# Designing a minibinder for a TfoX N-terminal domain-containing protein

A phenylalanine on a loop between strands marks this site on the TfoX N-terminal domain-containing protein, with methionines and basic side chains nearby. The binder is a helical protein of 72 residues. Every structure and binding effect here comes from computation, not measurement.

Target sequence: MSYDEKLAARVRRALNRKQGLSERKMFGGICFMLNGNMCGGVLDDELIVRVLPDEYEAAMKRPHTRAFDFTGKPMKGFVVVSPDGCRSDAALKDWVAVGARCARALPAKGAKKRSRKKQLRAGVATPTLIRR

Starting binder: HLTRHEQIKPIIIRRTRELIDAGMGNNDAVEIFLAVLAEVDEEMGGNLSEDDEDYIWEVNTRVLRAMLKALQ

The predicted pose of the binder on its target:
Amino acid sequence: MSYDEKLAARVRRALNRKQGLSERKMFGGICFMLNGNMCGGVLDDELIVRVLPDEYEAAMKRPHTRAFDFTGKPMKGFVVVSPDGCRSDAALKDWVAVGARCARALPAKGAKKRSRKKQLRAGVATPTLIRR
Amino acid sequence: HLTRHEQIKPIIIRRTRELIDAGMGNNDAVEIFLAVLAEVDEEMGGNLSEDDEDYIWEVNTRVLRAMLKALQ
């Protein structure tokens, strides 16, 4: 794992008591998820923040930011914040709120928006023990 | 007779291709990885080790970069 555990602990505290919070290793760092949607993460000593489409341009104009580009090209909707941009708790909490707002605007993962009313078991794979 | 990673790799390739064919692109890379990870987890019975997750991350990144580059 290649991420600053102290920064991750600060993010975790800023997300405390939020429903649906979980963590997952990703990008060689750690990602924080709300209802299965990434809100932010930590890679090395930098903060990654997922940003609503309407907020992305403004977020990228803030100091100490750059594009997230692990695919080889900048990914719209994600901002990387260097240590100077989240050193104070106030700055960190602000960035975390940005990410949480974005993640909450998305449909929860696992709660398929479906119409396929499988009702009881319609979405369950046929090889499950339930229907074998 | 396939190793665990040899079983995982085809799932990564298939699922990534499905998502890209469905119109996902560079800006969807996080969602692609999450969907690929979920599919591998389900097909492998929910027993992914840390070594498996590292493998999935590395392979999906290479596959995704290659497929995205081929689009444009």

Initially, binder Val30 and Trp57 both touch that phenylalanine, target Phe27. They belong to helices 2 and 3, which supply most of the interface, helped by the loop carrying binder Asn26 and Asn27. Each variant is made from the best design so far and compared with it.

## 1. Glu50 to Asp, Arg65 to Tyr

For the binder carrying Glu50 to Asp and Arg65 to Tyr, predicted association is strongly disfavored relative to the starting design. Both lie in helix 3, where Glu50 forms a salt bridge with target Lys25 and Arg65 hydrogen-bonds to the backbone of target Phe70. Shortening the acid or removing the guanidinium could break these links, but the variant cannot be placed reliably.

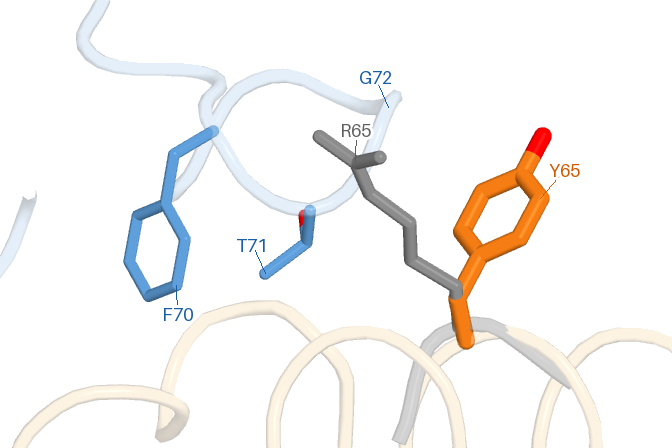
Arg65 to Tyr overlaid on the earlier pose near target Phe70, Thr71 and Gly72, with the old side chain gray, the new one orange and target residues blue. Each close-up shows one of several predicted models, with close polar atoms joined by dashes; the text goes by what most predictions agree on, which may be fewer bonds.

## 2. Leu64 to Arg

The Leu64 to Arg variant shows much poorer predicted binding and no dependable binding mode. Leu64, in helix 3, only grazes target Thr71, which hardly explains the loss. An added positive charge may be unwelcome near this basic site.

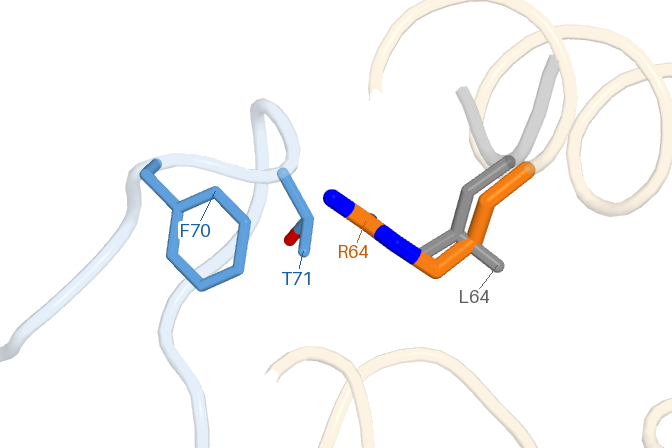
Leu64 to Arg overlaid on the earlier pose beside target Phe70 and Thr71.

## 3. Leu34 to Asn, Trp57 to Asp

The computed outcome of Leu34 to Asn with Trp57 to Asp is a large gain in binding, and both are carried forward. In helix 2, position 34 trades contact with target Met26 and Met33 for a hydrogen bond to target Arg24. In helix 3, Trp57 lies against target Phe27 and Phe70, whereas Asp57 touches target Lys25 and Met26 and hydrogen-bonds to the backbone of target Phe27 and Gly28.

The binder shifts, its Asp54 pairing with target Lys25 and its Thr61 bonding to the target Phe27 backbone. A small acceptor plausibly suits this loop's backbone amides better than a bulky indole, though neither substitution is tested alone.

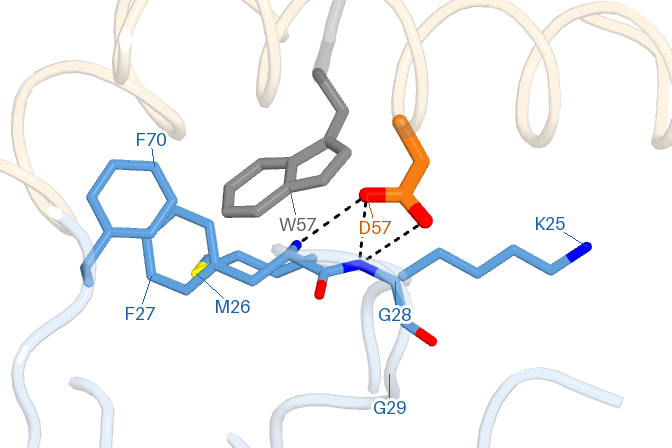
Trp57 to Asp beside target Lys25 through Gly29 and Phe70.

## 4. Thr61 to Asn, Lys69 to Ala

With Thr61 to Asn and Lys69 to Ala, both in helix 3, modelled association is strongly disfavored. Asn61 still touches target Phe27 and Phe70 but lacks threonine's hydrogen bond to the Phe27 backbone. Ala69 only brushes target Thr71, against which the longer lysine rests. The binder moves, and new bonds from its backbone to target Lys73 apparently fail to compensate.

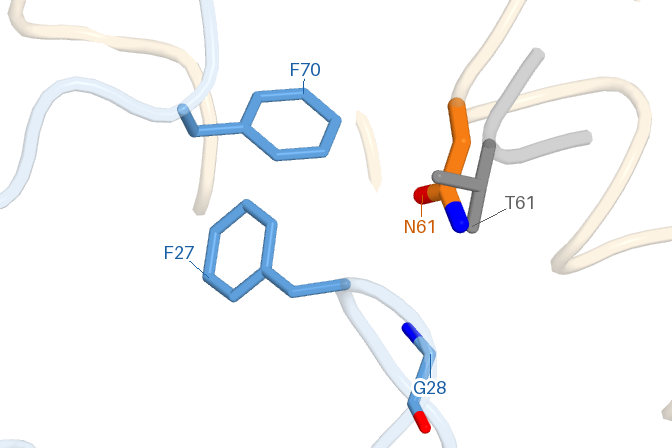
Thr61 to Asn near target Phe27, Gly28 and Phe70.

## 5. Asn26 to Glu, Asn27 to Tyr

The variant with Asn26 to Glu and Asn27 to Tyr shows far poorer computed binding. In the binder's loop, Asn26 hydrogen-bonds to target Thr71 and the backbone of target Lys73 and Pro74, while Asn27 bonds to the target Lys76 backbone. The larger replacements make only glancing contact as the binder shifts, suggesting that this loop needs short polar side chains.

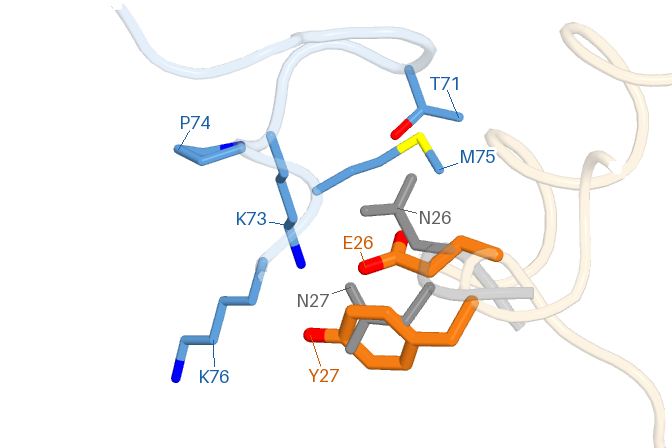
Asn26 to Glu and Asn27 to Tyr beside target Thr71 and Lys73 through Lys76.

## 6. Glu42 to Tyr, Leu68 to Tyr

The predicted outcome of Glu42 to Tyr with Leu68 to Tyr is a loss of binding. Position 42, in helix 2, goes from grazing target Arg114 to having no lasting partner. In helix 3, Tyr68 keeps leucine's contact with target Thr71 but loses target Phe70. The pose changes and binder Thr61 loses its hydrogen bond, perhaps because the larger ring fits poorly.

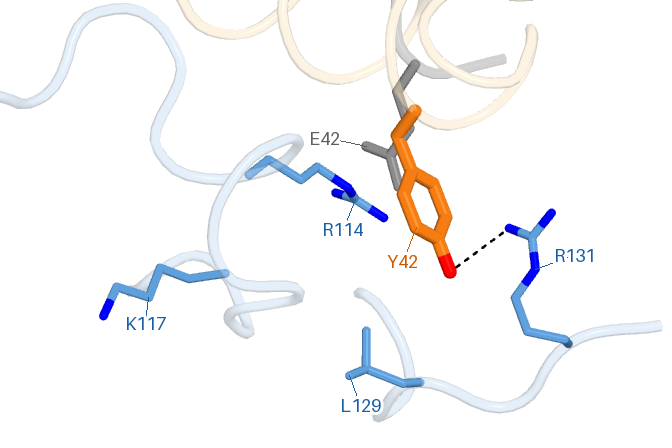
Glu42 to Tyr with target Arg114, Lys117, Leu129 and Arg131.

## 7. Arg65 to Lys

For the binder carrying Arg65 to Lys, computed association is on par with the best design so far. Lysine still lies against target Phe70 but drops the hydrogen bond to its backbone, so that bond seems dispensable. Arg65 stays.

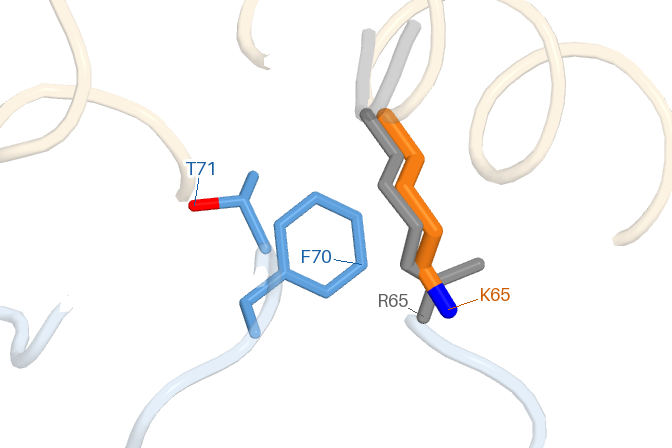
Arg65 to Lys beside target Phe70 and Thr71.

## 8. Asn27 to Asp

The Asn27 to Asp variant shows essentially unchanged predicted binding. Aspartate matches asparagine in size and likewise touches target Lys76 and hydrogen-bonds to its backbone. A short acceptor appears sufficient, with no evident benefit from the charge, and Asn27 is retained.

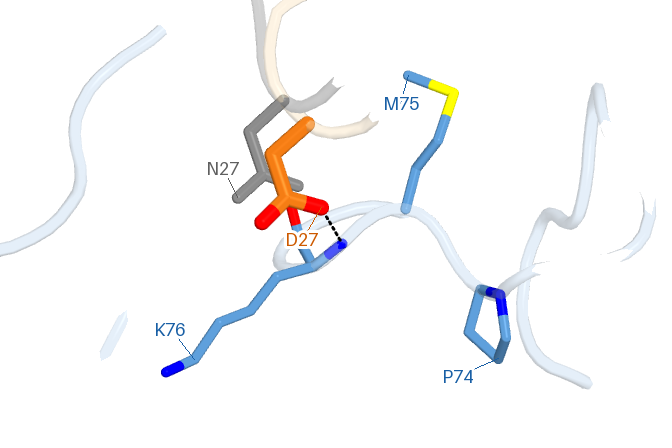
Asn27 to Asp next to target Pro74, Met75 and Lys76.

## 9. Val30 to His, Leu64 to Lys

The modelled outcome of Val30 to His with Leu64 to Lys is a large loss of binding, with no credible placement. Val30, in helix 2, nestles among target Met26, Phe27, Met38 and Phe78, and Leu64 now meets target Phe27 and Phe70. A polar ring or a charge could disrupt this hydrophobic core, so either substitution may be responsible.

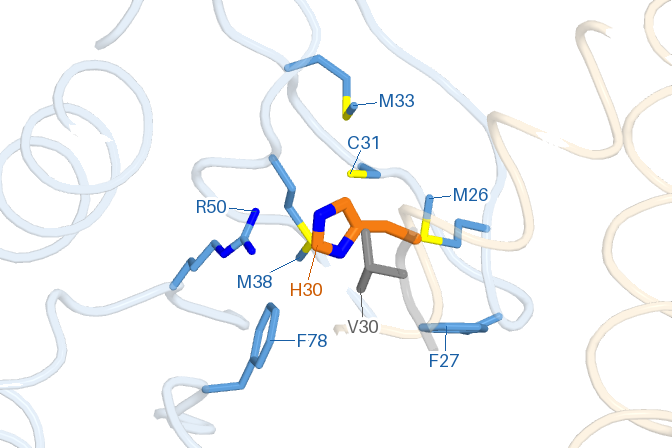
Val30 to His overlaid on the earlier pose among target Met26, Phe27, Cys31, Met33, Met38, Arg50 and Phe78.

## 10. Asn27 to Tyr, Arg65 to Tyr

With Asn27 to Tyr and Arg65 to Tyr, predicted association is strongly disfavored. Tyr27 touches target Met75 and Lys76, and Tyr65 touches target Phe70 and Thr71, but neither keeps its predecessor's bond to the target backbone. Binder Asn26 also loses its bond to target Pro74. Since Lys65 does without such a bond, the loop's lost bonds or the rings' bulk seem likelier causes.

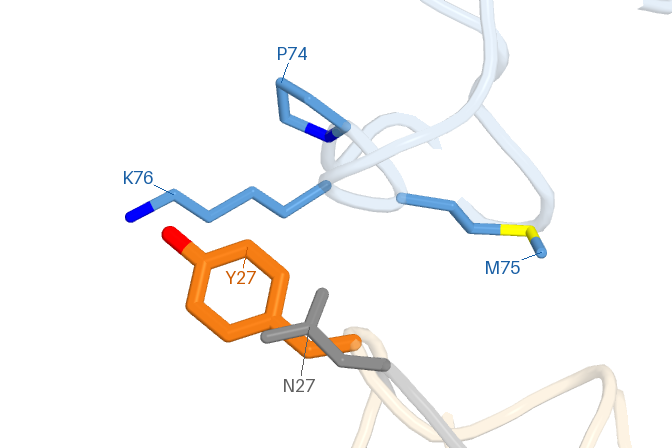
Asn27 to Tyr next to target Pro74, Met75 and Lys76.

## 11. Leu37 to Tyr

The Leu37 to Tyr variant shows better predicted binding and becomes the best design so far. Both side chains lie against target Arg24 from helix 2. A flat ring may suit arginine better by offering a broad face and a possible cation–π interaction. Binder Asn34 stops resting against that arginine but keeps its hydrogen bond.

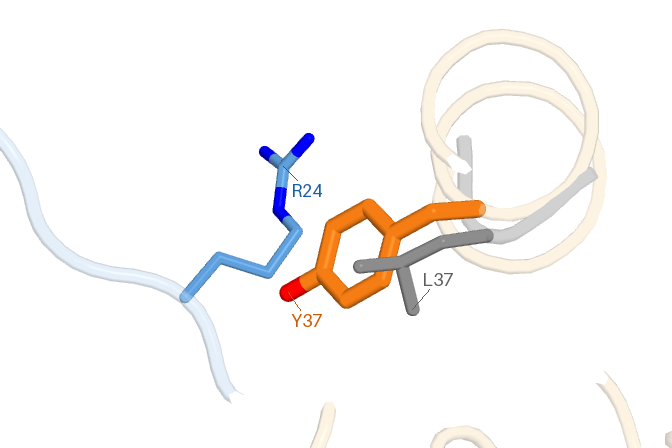
Leu37 to Tyr beside target Arg24.

## 12. Asn27 to Lys, Glu50 to Leu

The computed outcome of Asn27 to Lys with Glu50 to Leu is a large loss of binding, and the variant's position is uncertain. Lysine replaces the acceptor facing target Lys76 with a like charge, and leucine cannot form a salt bridge with target Lys25. Both make the binder more positive, which probably suits these basic partners poorly.

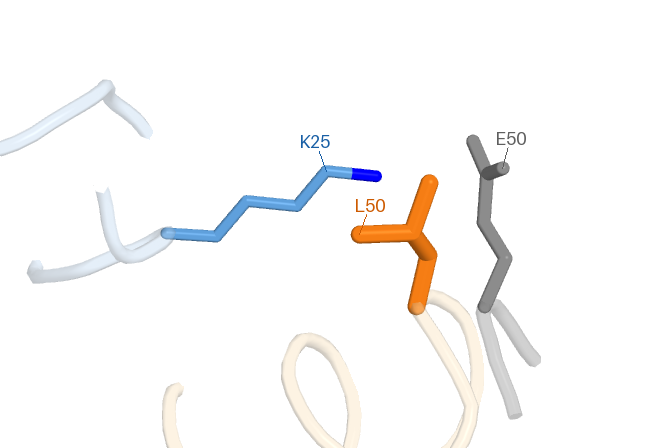
Glu50 to Leu overlaid on the earlier pose near target Lys25.

## 13. Asp57 to Ser, Leu68 to Asn

For the binder carrying Asp57 to Ser and Leu68 to Asn, modelled association is strongly disfavored. Ser57 keeps the hydrogen bonds to target Phe27 and Gly28 but has no charge. Asn68 hydrogen-bonds to target Thr71 while giving up leucine's contact with target Phe70, and binder Thr61 loses its bond to the target backbone. The lost charge, the lost hydrophobic contact or both may outweigh the new polar links.

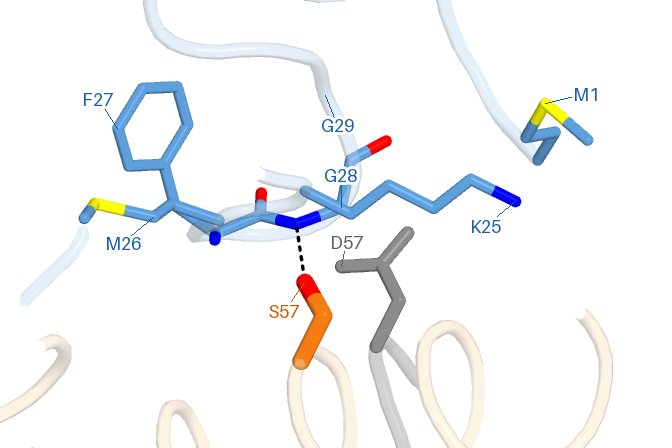
Asp57 to Ser with target Met1 and Lys25 through Gly29.

## 14. Ala29 to Ile

The Ala29 to Ile variant shows poorer computed binding. Alanine in helix 2 touches target Phe70 and Met75, and isoleucine also reaches target Phe27. However, the binder shifts, its Thr61 losing the hydrogen bond and its Leu68 leaving target Phe70. The extra bulk appears to displace helix 3 from its contacts.

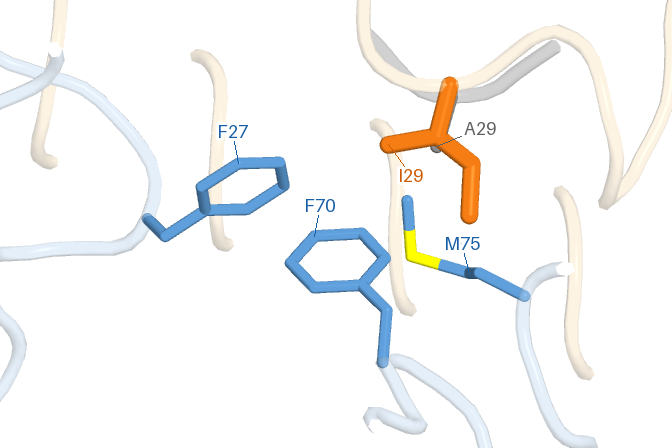
Ala29 to Ile among target Phe27, Phe70 and Met75, with the old binder overlaid on the new pose.

## 15. Asn34 to Leu, Tyr37 to Phe

The predicted outcome of Asn34 to Leu with Tyr37 to Phe is no real change in binding, and neither is kept. Leu34 exchanges the hydrogen bond to target Arg24 for contact with that arginine and target Met33, while Phe37 stays against Arg24. After a shift, binder Glu53 forms a salt bridge with the same arginine. Neither the amide nor the hydroxyl seems essential, although the new bridge could mask a cost.

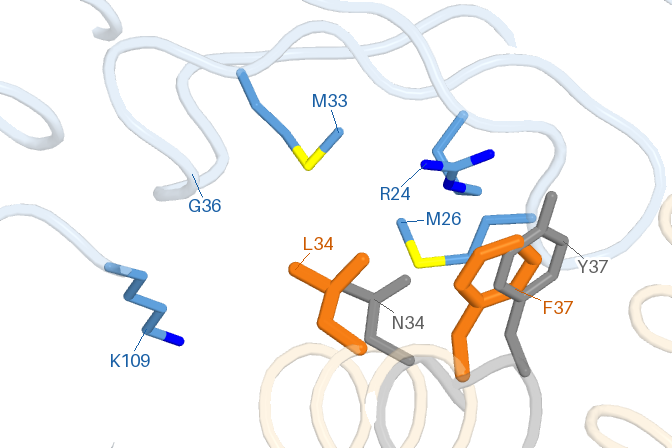
Asn34 to Leu and Tyr37 to Phe with target Arg24, Met26, Met33, Gly36 and Lys109.

## 16. Glu31 to Lys, Leu68 to Asn

With Glu31 to Lys and Leu68 to Asn, computed association is strongly disfavored, and no trustworthy arrangement emerges. Glu31, in helix 2, pairs with target Arg50, which would probably repel lysine. Asn68 again removes a hydrophobic partner of target Phe70, so charge reversal cannot take all the blame.

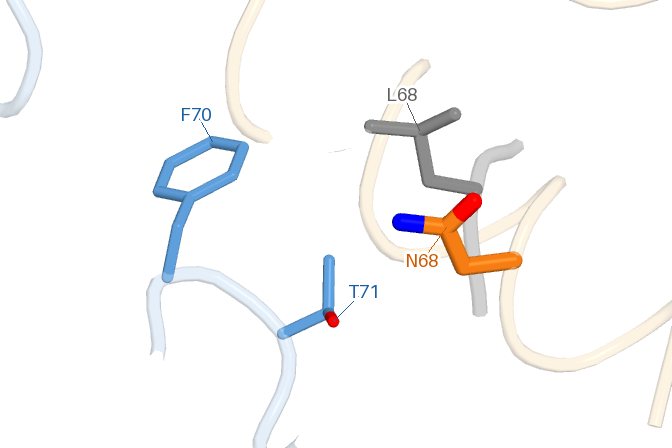
Leu68 to Asn overlaid on the earlier pose beside target Phe70 and Thr71.

## 17. Glu31 to Asp, Ala38 to Asp

The variant with Glu31 to Asp and Ala38 to Asp shows better predicted binding, and both are kept. Asp31 preserves the salt bridge with target Arg50 and adds one with target Lys109. Further along helix 2, Ala38 has no lasting partner, whereas Asp38 pairs with target Arg24. Both plausibly complement the site's positive charge, but their contributions are not separated.

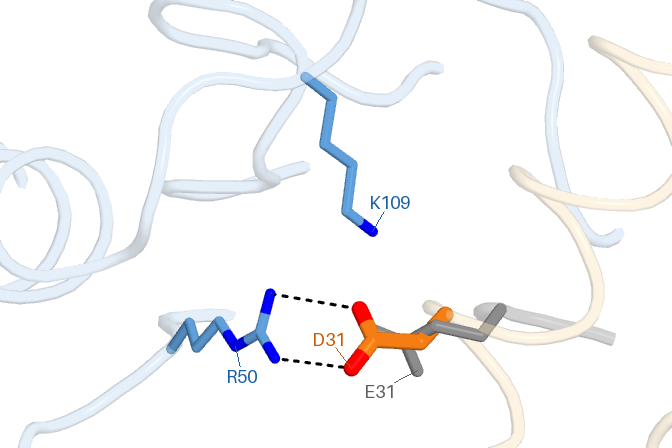
Glu31 to Asp with target Arg50 and Lys109.

## What this target wants from a binder

The best design overall is variant 17, which differs from the start by Glu31 to Asp, Leu34 to Asn, Leu37 to Tyr, Ala38 to Asp and Trp57 to Asp. Its predicted binding is far better, and its interface is modelled with confidence.

Final binder: HLTRHEQIKPIIIRRTRELIDAGMGNNDAVDIFNAVYDEVDEEMGGNLSEDDEDYIDEVNTRVLRAMLKALQ

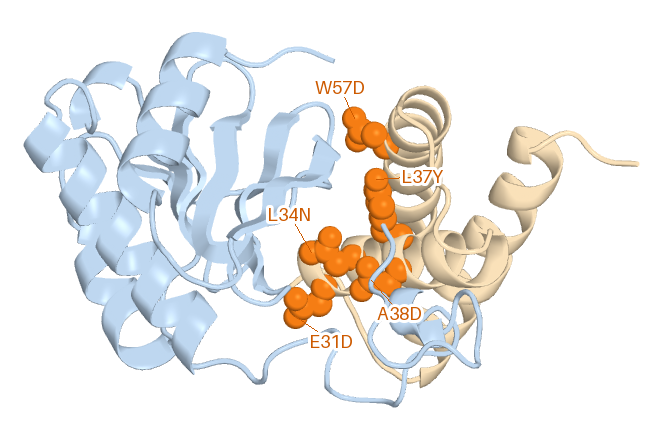
The final complex, with the target pale blue, the binder pale orange and side chains that differ from the start as orange spheres.

The predictions favor a compact hydrophobic center, with binder Ala29, Val30, Phe33, Leu64 and Leu68 covering the patch around target Met26, Phe27 and Phe70. Beside it, they favor short polar side chains that reach the target's loop backbones: binder Asn26, Asn or Asp at 27, Asp57 and Thr61.

Around the edge, the favored design sets binder Asp31 against target Arg50 and Lys109, binder Asp38 against target Arg24, binder Asp54 against target Lys25, and binder Glu42 against target Arg116. An aromatic ring at binder position 37 also suits target Arg24, while position 34 appears flexible and position 65 accepts Arg or Lys.

The clearest things to avoid are extra bulk at binder position 29, as with isoleucine, and arginine at 64. From paired substitutions, and so less certainly, the predictions also disfavor large side chains at 26 and 27, histidine at 30, lysine at 31 or 64, and replacing Glu50, Thr61 or Leu68.